# A nanobody against a Methanomicrobia nucleotidyltransferase domain

An exposed hydrophobic patch bordered by acidic side chains poses a double problem: a binder must cover the nonpolar surface while compensating nearby carboxylates for any water they lose. This site on a nucleotidyltransferase domain-containing protein from Methanomicrobia was such a surface, and the binder was a nanobody. Structures and outcomes here came from computational prediction, so real binding may differ.

Target: MNRKQIAKEFANEVTRMFGNEIENITLFGSVARGEDDTESDIDVLIIWKGDKVEGWDRLEEMAFDIFIRYNALISIKLISPAEYKNMKDFLFMKDVRKEGVVIG

Starting nanobody: QVQLVESGGGLVQPGGSLRLSCAASRSISSFSIMGWYRQAPGKERESVASHSSRGRTHYADSVKGRFTISRDNAKNTVYLQMNSLKPEDTAVYYCTTAGFKGEGSSWGQGTQVTVSS

A model of the two together, with the target as the first chain:
């Protein structure tokens, strides 16, 4: 299974578990650009409406399940809708805006 | 940005033991996955052991029962205890962290483990 497919599987599981707390899930970085290799991280941005401490807790364990299943590292950026508006000029947001692919 | 420094490698006879250390420049309690990978000459890098922030561990079949990963959050250090070492364990061992707070994976420079008589 390629890394884009793994990212979509992760996003589907997250959405199934936490649908009302997710605004969107966006793939970015080398996987989104099609420049990934077997050692590349899968970079995802999750715009999360719920409590971030609880969100990190739950999402970290789901990412670990993906790592065990596929030997693939999910790198999660977890931000609120308000933080998203305030972070438009951050370096990682350039990648998200330029090459991001919504996957959930 | 986290920096990782591996230590504890060396030359050891078959059946021997080594304990690898990975010192992190920031608190490791905030990382979801800490792990050890290895790469032997001419081979792809492979996962050896991993540890979730909630204490779940996973081991490659080739090291299960011989290697133990652990964390010491107070020292910002991850360990790999390697027992019953075999020549097949000869490799450069790398410590890594995974994806938390918007950071990608970080890797150390590696520490050489050589198992040979």
């Amino acid at each position: 299974m390629n890394r884009k497919q793994i990212a979509k599987e992760f996003a589907n599981e997250v959405t199934r578990m936490f649908g009302n707390e997710i605004e969107n899930i966006t793939l970015f970085g080398s996987v989104a650009r099609g420049e990934d290799d077997t050692e590349s991280d899968i970079d995802v941005l999750i715009i999360w409406k719920g409590d971030k401490v609880e969100g990190w807790d739950r999402l970290e364990e789901m990412a670990f399940d993906i790592f065990i299943r596929y030997n693939a590292l999910i790198s999660i950026k977890l931000i609120s809708p308000a933080e998203y508006k305030n972070m438009k000029d951050f370096l990682f947001m350039k990648d998200v805006r330029k090459e991001g692919v919504v996957i959930g | 940005q986290v920096q990782l420094v591996e230590s504890g490698g060396g030359l050891v006879q078959p059946g021997g033991s080594l304990r690898l250390s990975c010192a992190a420049s920031r608190s490791i309690s905030s990382f979801s996955i800490m792990g050890w990978y290895r790469q032997a000459p001419g081979k792809e890098r492979e996962s050896v052991a991993s540890h979730s922030s909630r204490g779940r561990t996973h081991y490659a079949d080739s090291v299960k029962g011989r290697f133990t990963i652990s964390r010491d959050n107070a020292k910002n250090t991850v360990y790999l205890q390697m027992n019953s070492l075999k020549p097949e364990d000869t490799a450069v061992y790398y410590c890594t962290t995974a994806g938390f707070k918007g950071e990608g994976s970080s890797w150390g420079q590696g520490t050489q483990v050589t198992v040979s008589s």

Numbering is sequential along each chain and follows no antibody scheme. Each candidate was made from the best design so far, called the template, and compared with it.

## The helix face and CDR2

The first candidate combined S50L in CDR2 with G99Y in CDR3. Ser50 had rested against the target's Phe64 and Phe67, while Gly99 had no steady contact. Predicted affinity came out far ahead, and this became the template. Leu50 met the same rings, plausibly covering them better, and Tyr99 only grazed the target. The pose shifted, giving up several hydrogen bonds but bringing the binder's Phe100 against target Ala63, Phe64 and Leu73. Neither substitution could be credited alone.

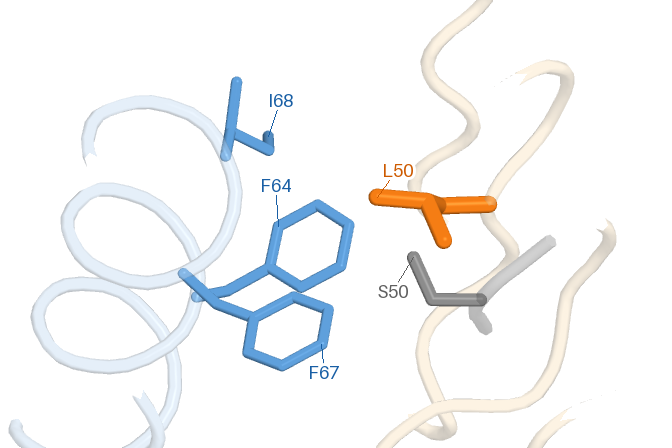
S50L beside target Phe64, Phe67 and Ile68, with the old side chain gray, the new one orange and target residues blue. The close-ups each come from a single predicted structure, whose polar contacts are dashed; the discussion ignores those that don't recur across predictions.

R56A and G104Q followed. Arg56 had formed salt bridges with target Glu61 and Asp65, hydrogen-bonded to the Glu61 backbone and lain against Phe64; Gly104 had brushed Asp41 and Leu73. The model showed a large loss in affinity. Ala56 kept only Phe64, Gln104 found no steady partner, and framework contacts from Tyr37 and Arg45 disappeared. Lost charge pairing was a likely contributor.

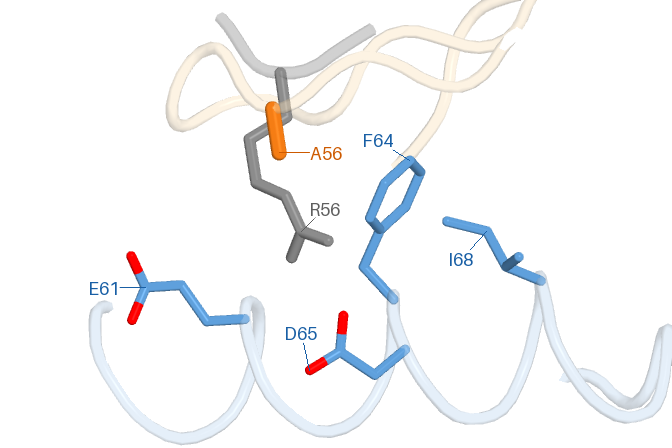
R56A near target Glu61, Phe64, Asp65 and Ile68.

R56Y changed the same salt-bridging arginine, alongside S105D at a serine that had skimmed target Leu73. The complex showed severely impaired binding in the prediction. It could not be placed reliably, leaving no contacts to interpret, though removing a positive charge and adding a negative one probably suited this acidic surface poorly.

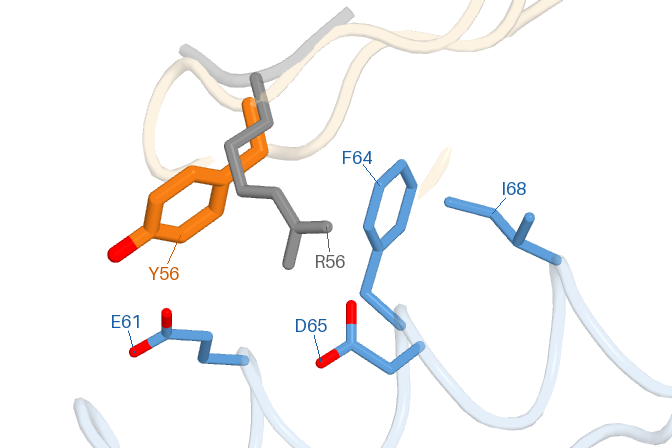
R56Y with target Glu61, Phe64, Asp65 and Ile68.

Y99R and K101H altered CDR3, where Tyr99 had grazed target Leu73 and Ile74, and Lys101 had leaned on Trp56. The binder's modelled hold was essentially unchanged, and the template stayed. Arg99 remained peripheral and His101 still met Trp56, so little had changed at the interface.

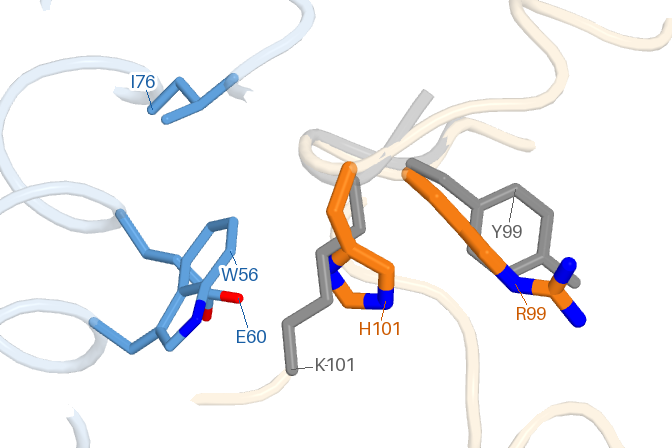
K101H and Y99R with target Trp56, Glu60 and Ile76.

R54Y was paired with G104K. Arg54 had formed a salt bridge with target Asp57, while Gly104 had lain loosely by Asp41 and Leu73. Predicted binding strength seemed lower than the template's. Tyr54 rested against Glu60 but could not replace the ion pair, and Lys104 scarcely reached Asp41. The binder's Arg45 also lost its bridge to Glu39, so the cost may have been shared.

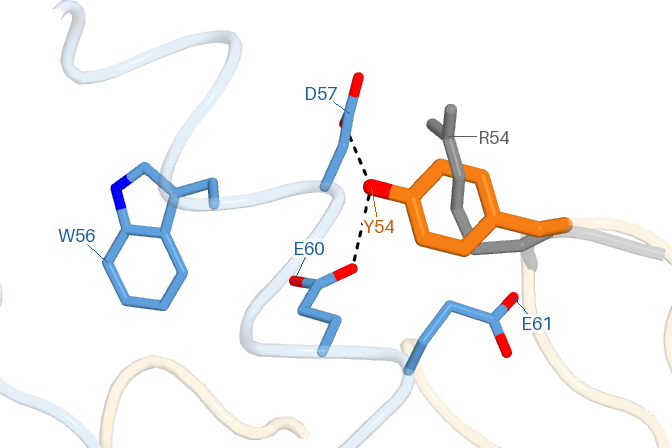
R54Y among target Trp56, Asp57, Glu60 and Glu61.

S52T added a methyl group to a serine lying against target Phe64. Computed affinity came out behind. Thr52 kept that contact and the binder's His58 joined it, so the contacts did not explain the loss.

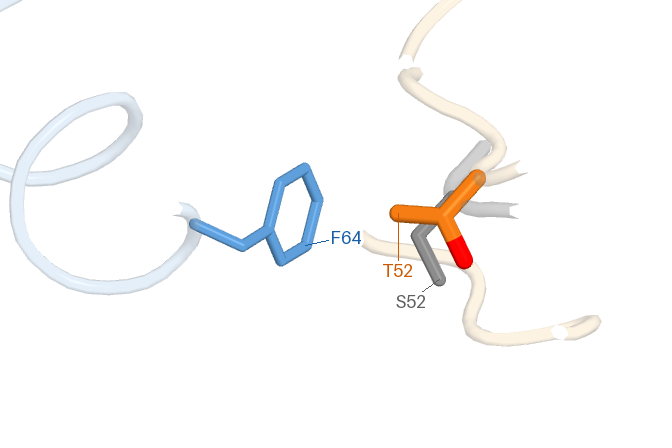
S52T beside target Phe64.

I33P and R56I replaced the CDR1 isoleucine covering target Phe64 and Phe67 and the arginine bridging Glu61 and Asp65. A large loss in affinity was predicted, and no dependable pose emerged. Proline may have distorted CDR1, and isoleucine could not pair with acids.

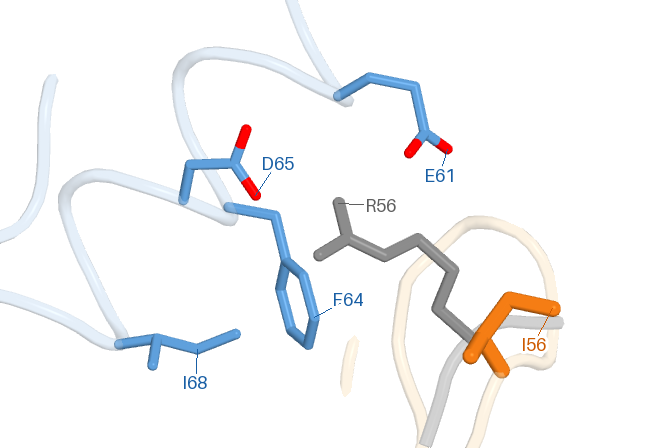
R56I laid onto the template's pose, with target Glu61, Phe64, Asp65 and Ile68.

## The strand edge and CDR3

K101R came with E103G. Lys101 had leaned on target Trp56, and Glu103 had lacked a steady partner. The modelled complex showed greatly improved binding and became the template. Arg101 kept Trp56 and added a salt bridge to Glu60, while the backbones of Gly102, Gly103 and Gly104 hydrogen-bonded to target Ile76, Ser75 and Asp41, respectively. Both the new ion pair and the removal of an unpaired acid may have helped.

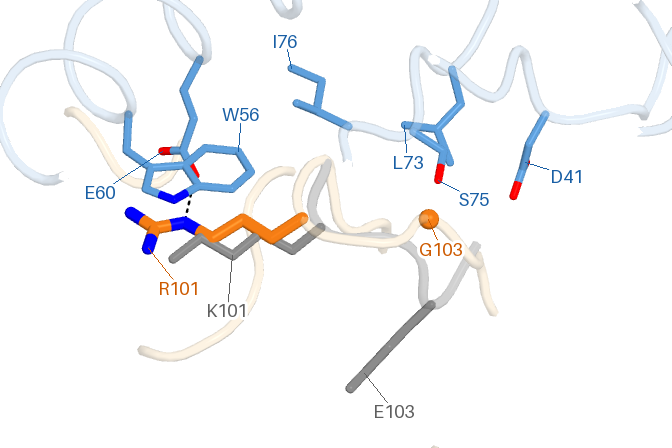
K101R and E103G with target Asp41, Trp56, Glu60, Leu73, Ser75 and Ile76.

Y99S shortened the tyrosine that had grazed target Leu73 and Ile74. The predicted hold tightened, and Ser99 was carried forward. It touched those residues just as lightly, and the backbone hydrogen bonds from residues 102 to 104 vanished. The contacts left the gain unexplained, but it suggested that the ring was dispensable.

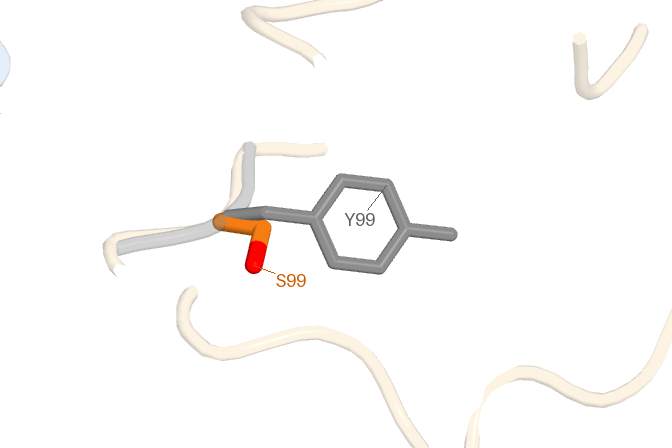
Y99S, with no target residue close enough to be drawn.

G102S added a side chain where glycine had brushed target Ser75. Computed binding strength seemed level with the template, which was kept. Ser102 made the same faint contact, while Gly103 and Gly104 regained their hydrogen bonds, suggesting that those bonds counted for little.

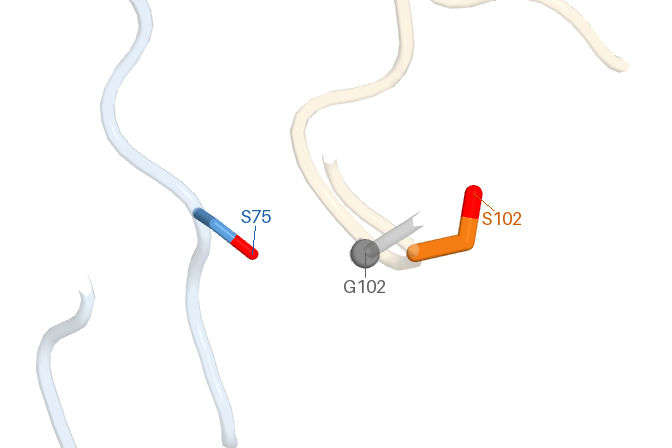
G102S beside target Ser75.

## The hydrophobic patch and its acidic rim

R54P was combined with F100W. Arg54 had bridged to target Asp57 and rested on Glu61. Phe100 had sat among Glu60, Ala63, Phe64 and Leu73, its backbone hydrogen-bonded to that of Ile76. Predicted affinity came out far behind. Pro54 made no steady contact, and the binder's Arg56 lost its bridge to Glu61. Trp100 kept the old contacts and reached Phe67, but lost ion pairs or extra bulk could have outweighed that.

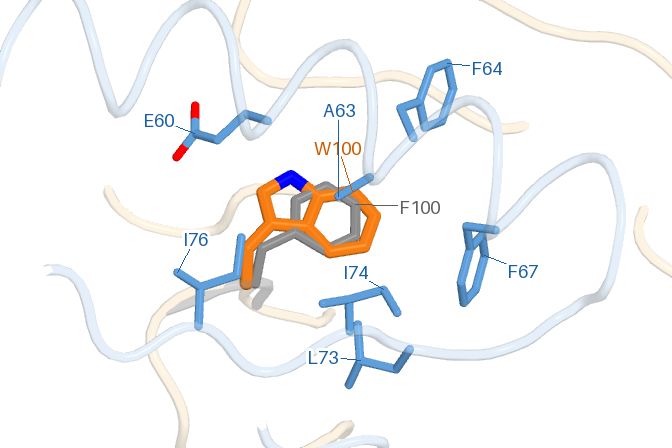
F100W among target Glu60, Ala63, Phe64, Phe67, Leu73, Ile74 and Ile76.

R56L and F100V replaced the arginine paired with target Glu61 and Asp65 and the ring seated by Phe64 and Leu73. The binder showed a computed loss in affinity. Leu56 touched Glu61 and Phe64 without salt bridges. Val100 kept the backbone bond and pressed on Ile76 but fell short of Phe64 and Leu73. Either loss could have mattered.

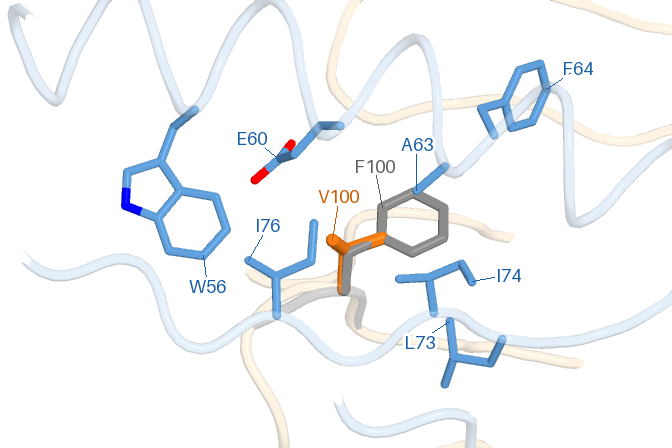
F100V with target Trp56, Glu60, Ala63, Phe64, Leu73, Ile74 and Ile76.

I33A and A98L moved bulk between loops. Ile33 had covered target Phe64 and Phe67, and Ala98 had touched Leu73. The modelled complex showed about the same binding, so neither was adopted. Ala33 kept only Phe64, while Leu98 reached both Leu73 and Phe67, perhaps compensating.

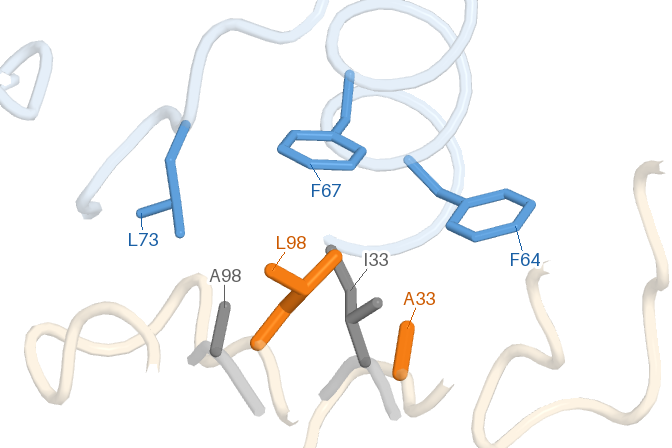
I33A and A98L with target Phe64, Phe67 and Leu73.

F100W was then tried alone, enlarging the ring among target Glu60, Ala63, Phe64 and Leu73. The predicted hold loosened sharply. Trp100 again added Phe67, while the binder's Arg54 slipped off Glu61. Tryptophan was thus costly by itself, possibly because it was too large to seat well.

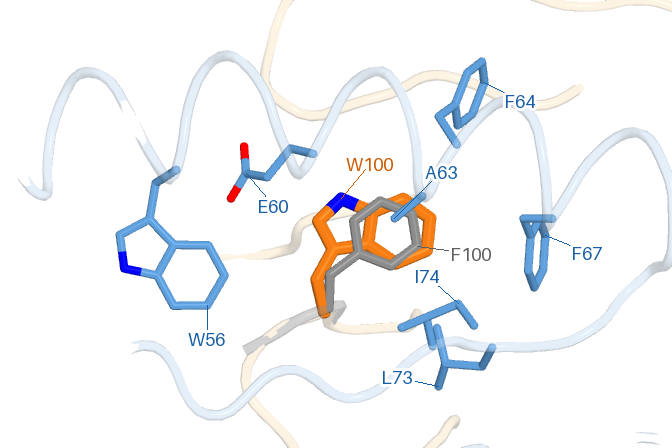
F100W with target Trp56, Glu60, Ala63, Phe64, Phe67, Leu73 and Ile74.

R101K accompanied G104Y. Arg101 had engaged target Trp56 and Glu60, and Gly104 had skimmed Asp41 and Leu73. Modelled binding strength seemed lower. Lys101 kept Trp56 but lost the salt bridge, and Tyr104 only brushed Leu73. This fitted a preference for arginine at 101, although losing the flexible glycine may also have hurt.

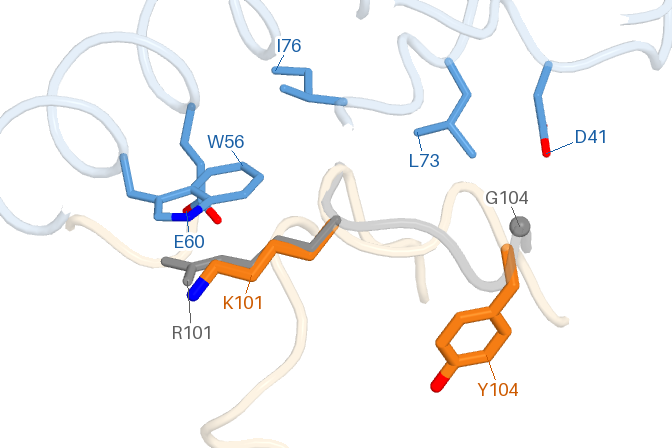
R101K and G104Y with target Asp41, Trp56, Glu60, Leu73 and Ile76.

F100Y added a hydroxyl to the ring lying against target Glu60, Ala63, Phe64 and Leu73. Predicted affinity came out behind. Tyr100 kept those contacts and hydrogen-bonded to the Phe64 backbone, while the binder's Tyr37 lost Asn71. The new bond may not have repaid the cost of desolvating the hydroxyl.

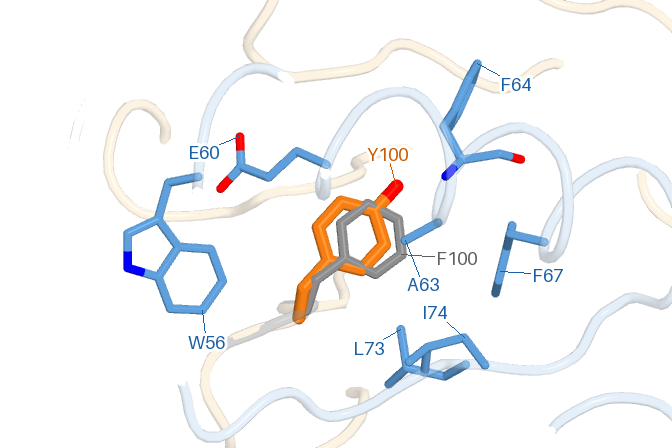
F100Y with target Trp56, Glu60, Ala63, Phe64, Phe67, Leu73 and Ile74.

## The whole interface

The best design carried S50L, G99S, K101R and E103G. It had a confidently modelled interface and was predicted to bind far better than the starting nanobody.

Final nanobody: QVQLVESGGGLVQPGGSLRLSCAASRSISSFSIMGWYRQAPGKERESVALHSSRGRTHYADSVKGRFTISRDNAKNTVYLQMNSLKPEDTAVYYCTTASFRGGGSSWGQGTQVTVSS

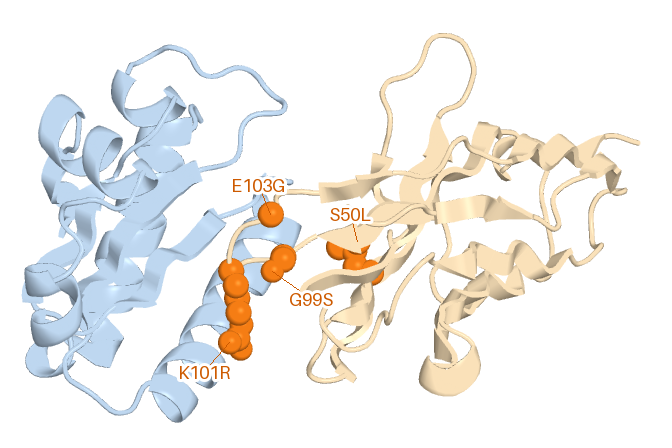
The final complex, with the target pale blue, the binder pale orange and side chains that differ from the start as orange spheres.

The predictions favored nonpolar cover for target Phe64, Phe67 and Leu73, supplied by the binder's Ile33, Tyr37, Leu50, Ala98 and Phe100. Position 100 preferred phenylalanine over tryptophan or tyrosine, despite their additional contacts. Serine was favored over threonine at 52 and over tyrosine at 99.

Around that patch, they favored arginines: binder Arg54 for target Asp57, Arg56 for Glu61 and Asp65, and Arg101 for Glu60 and Trp56. Binder Ser32 and Ser53 added hydrogen bonds to Glu60. Every candidate that replaced one of these arginines or Gly104 fared worse, though always with a second substitution present. The predictions argued against giving up those ion pairs, enlarging residue 100 and, more tentatively, placing unpaired acids in CDR3.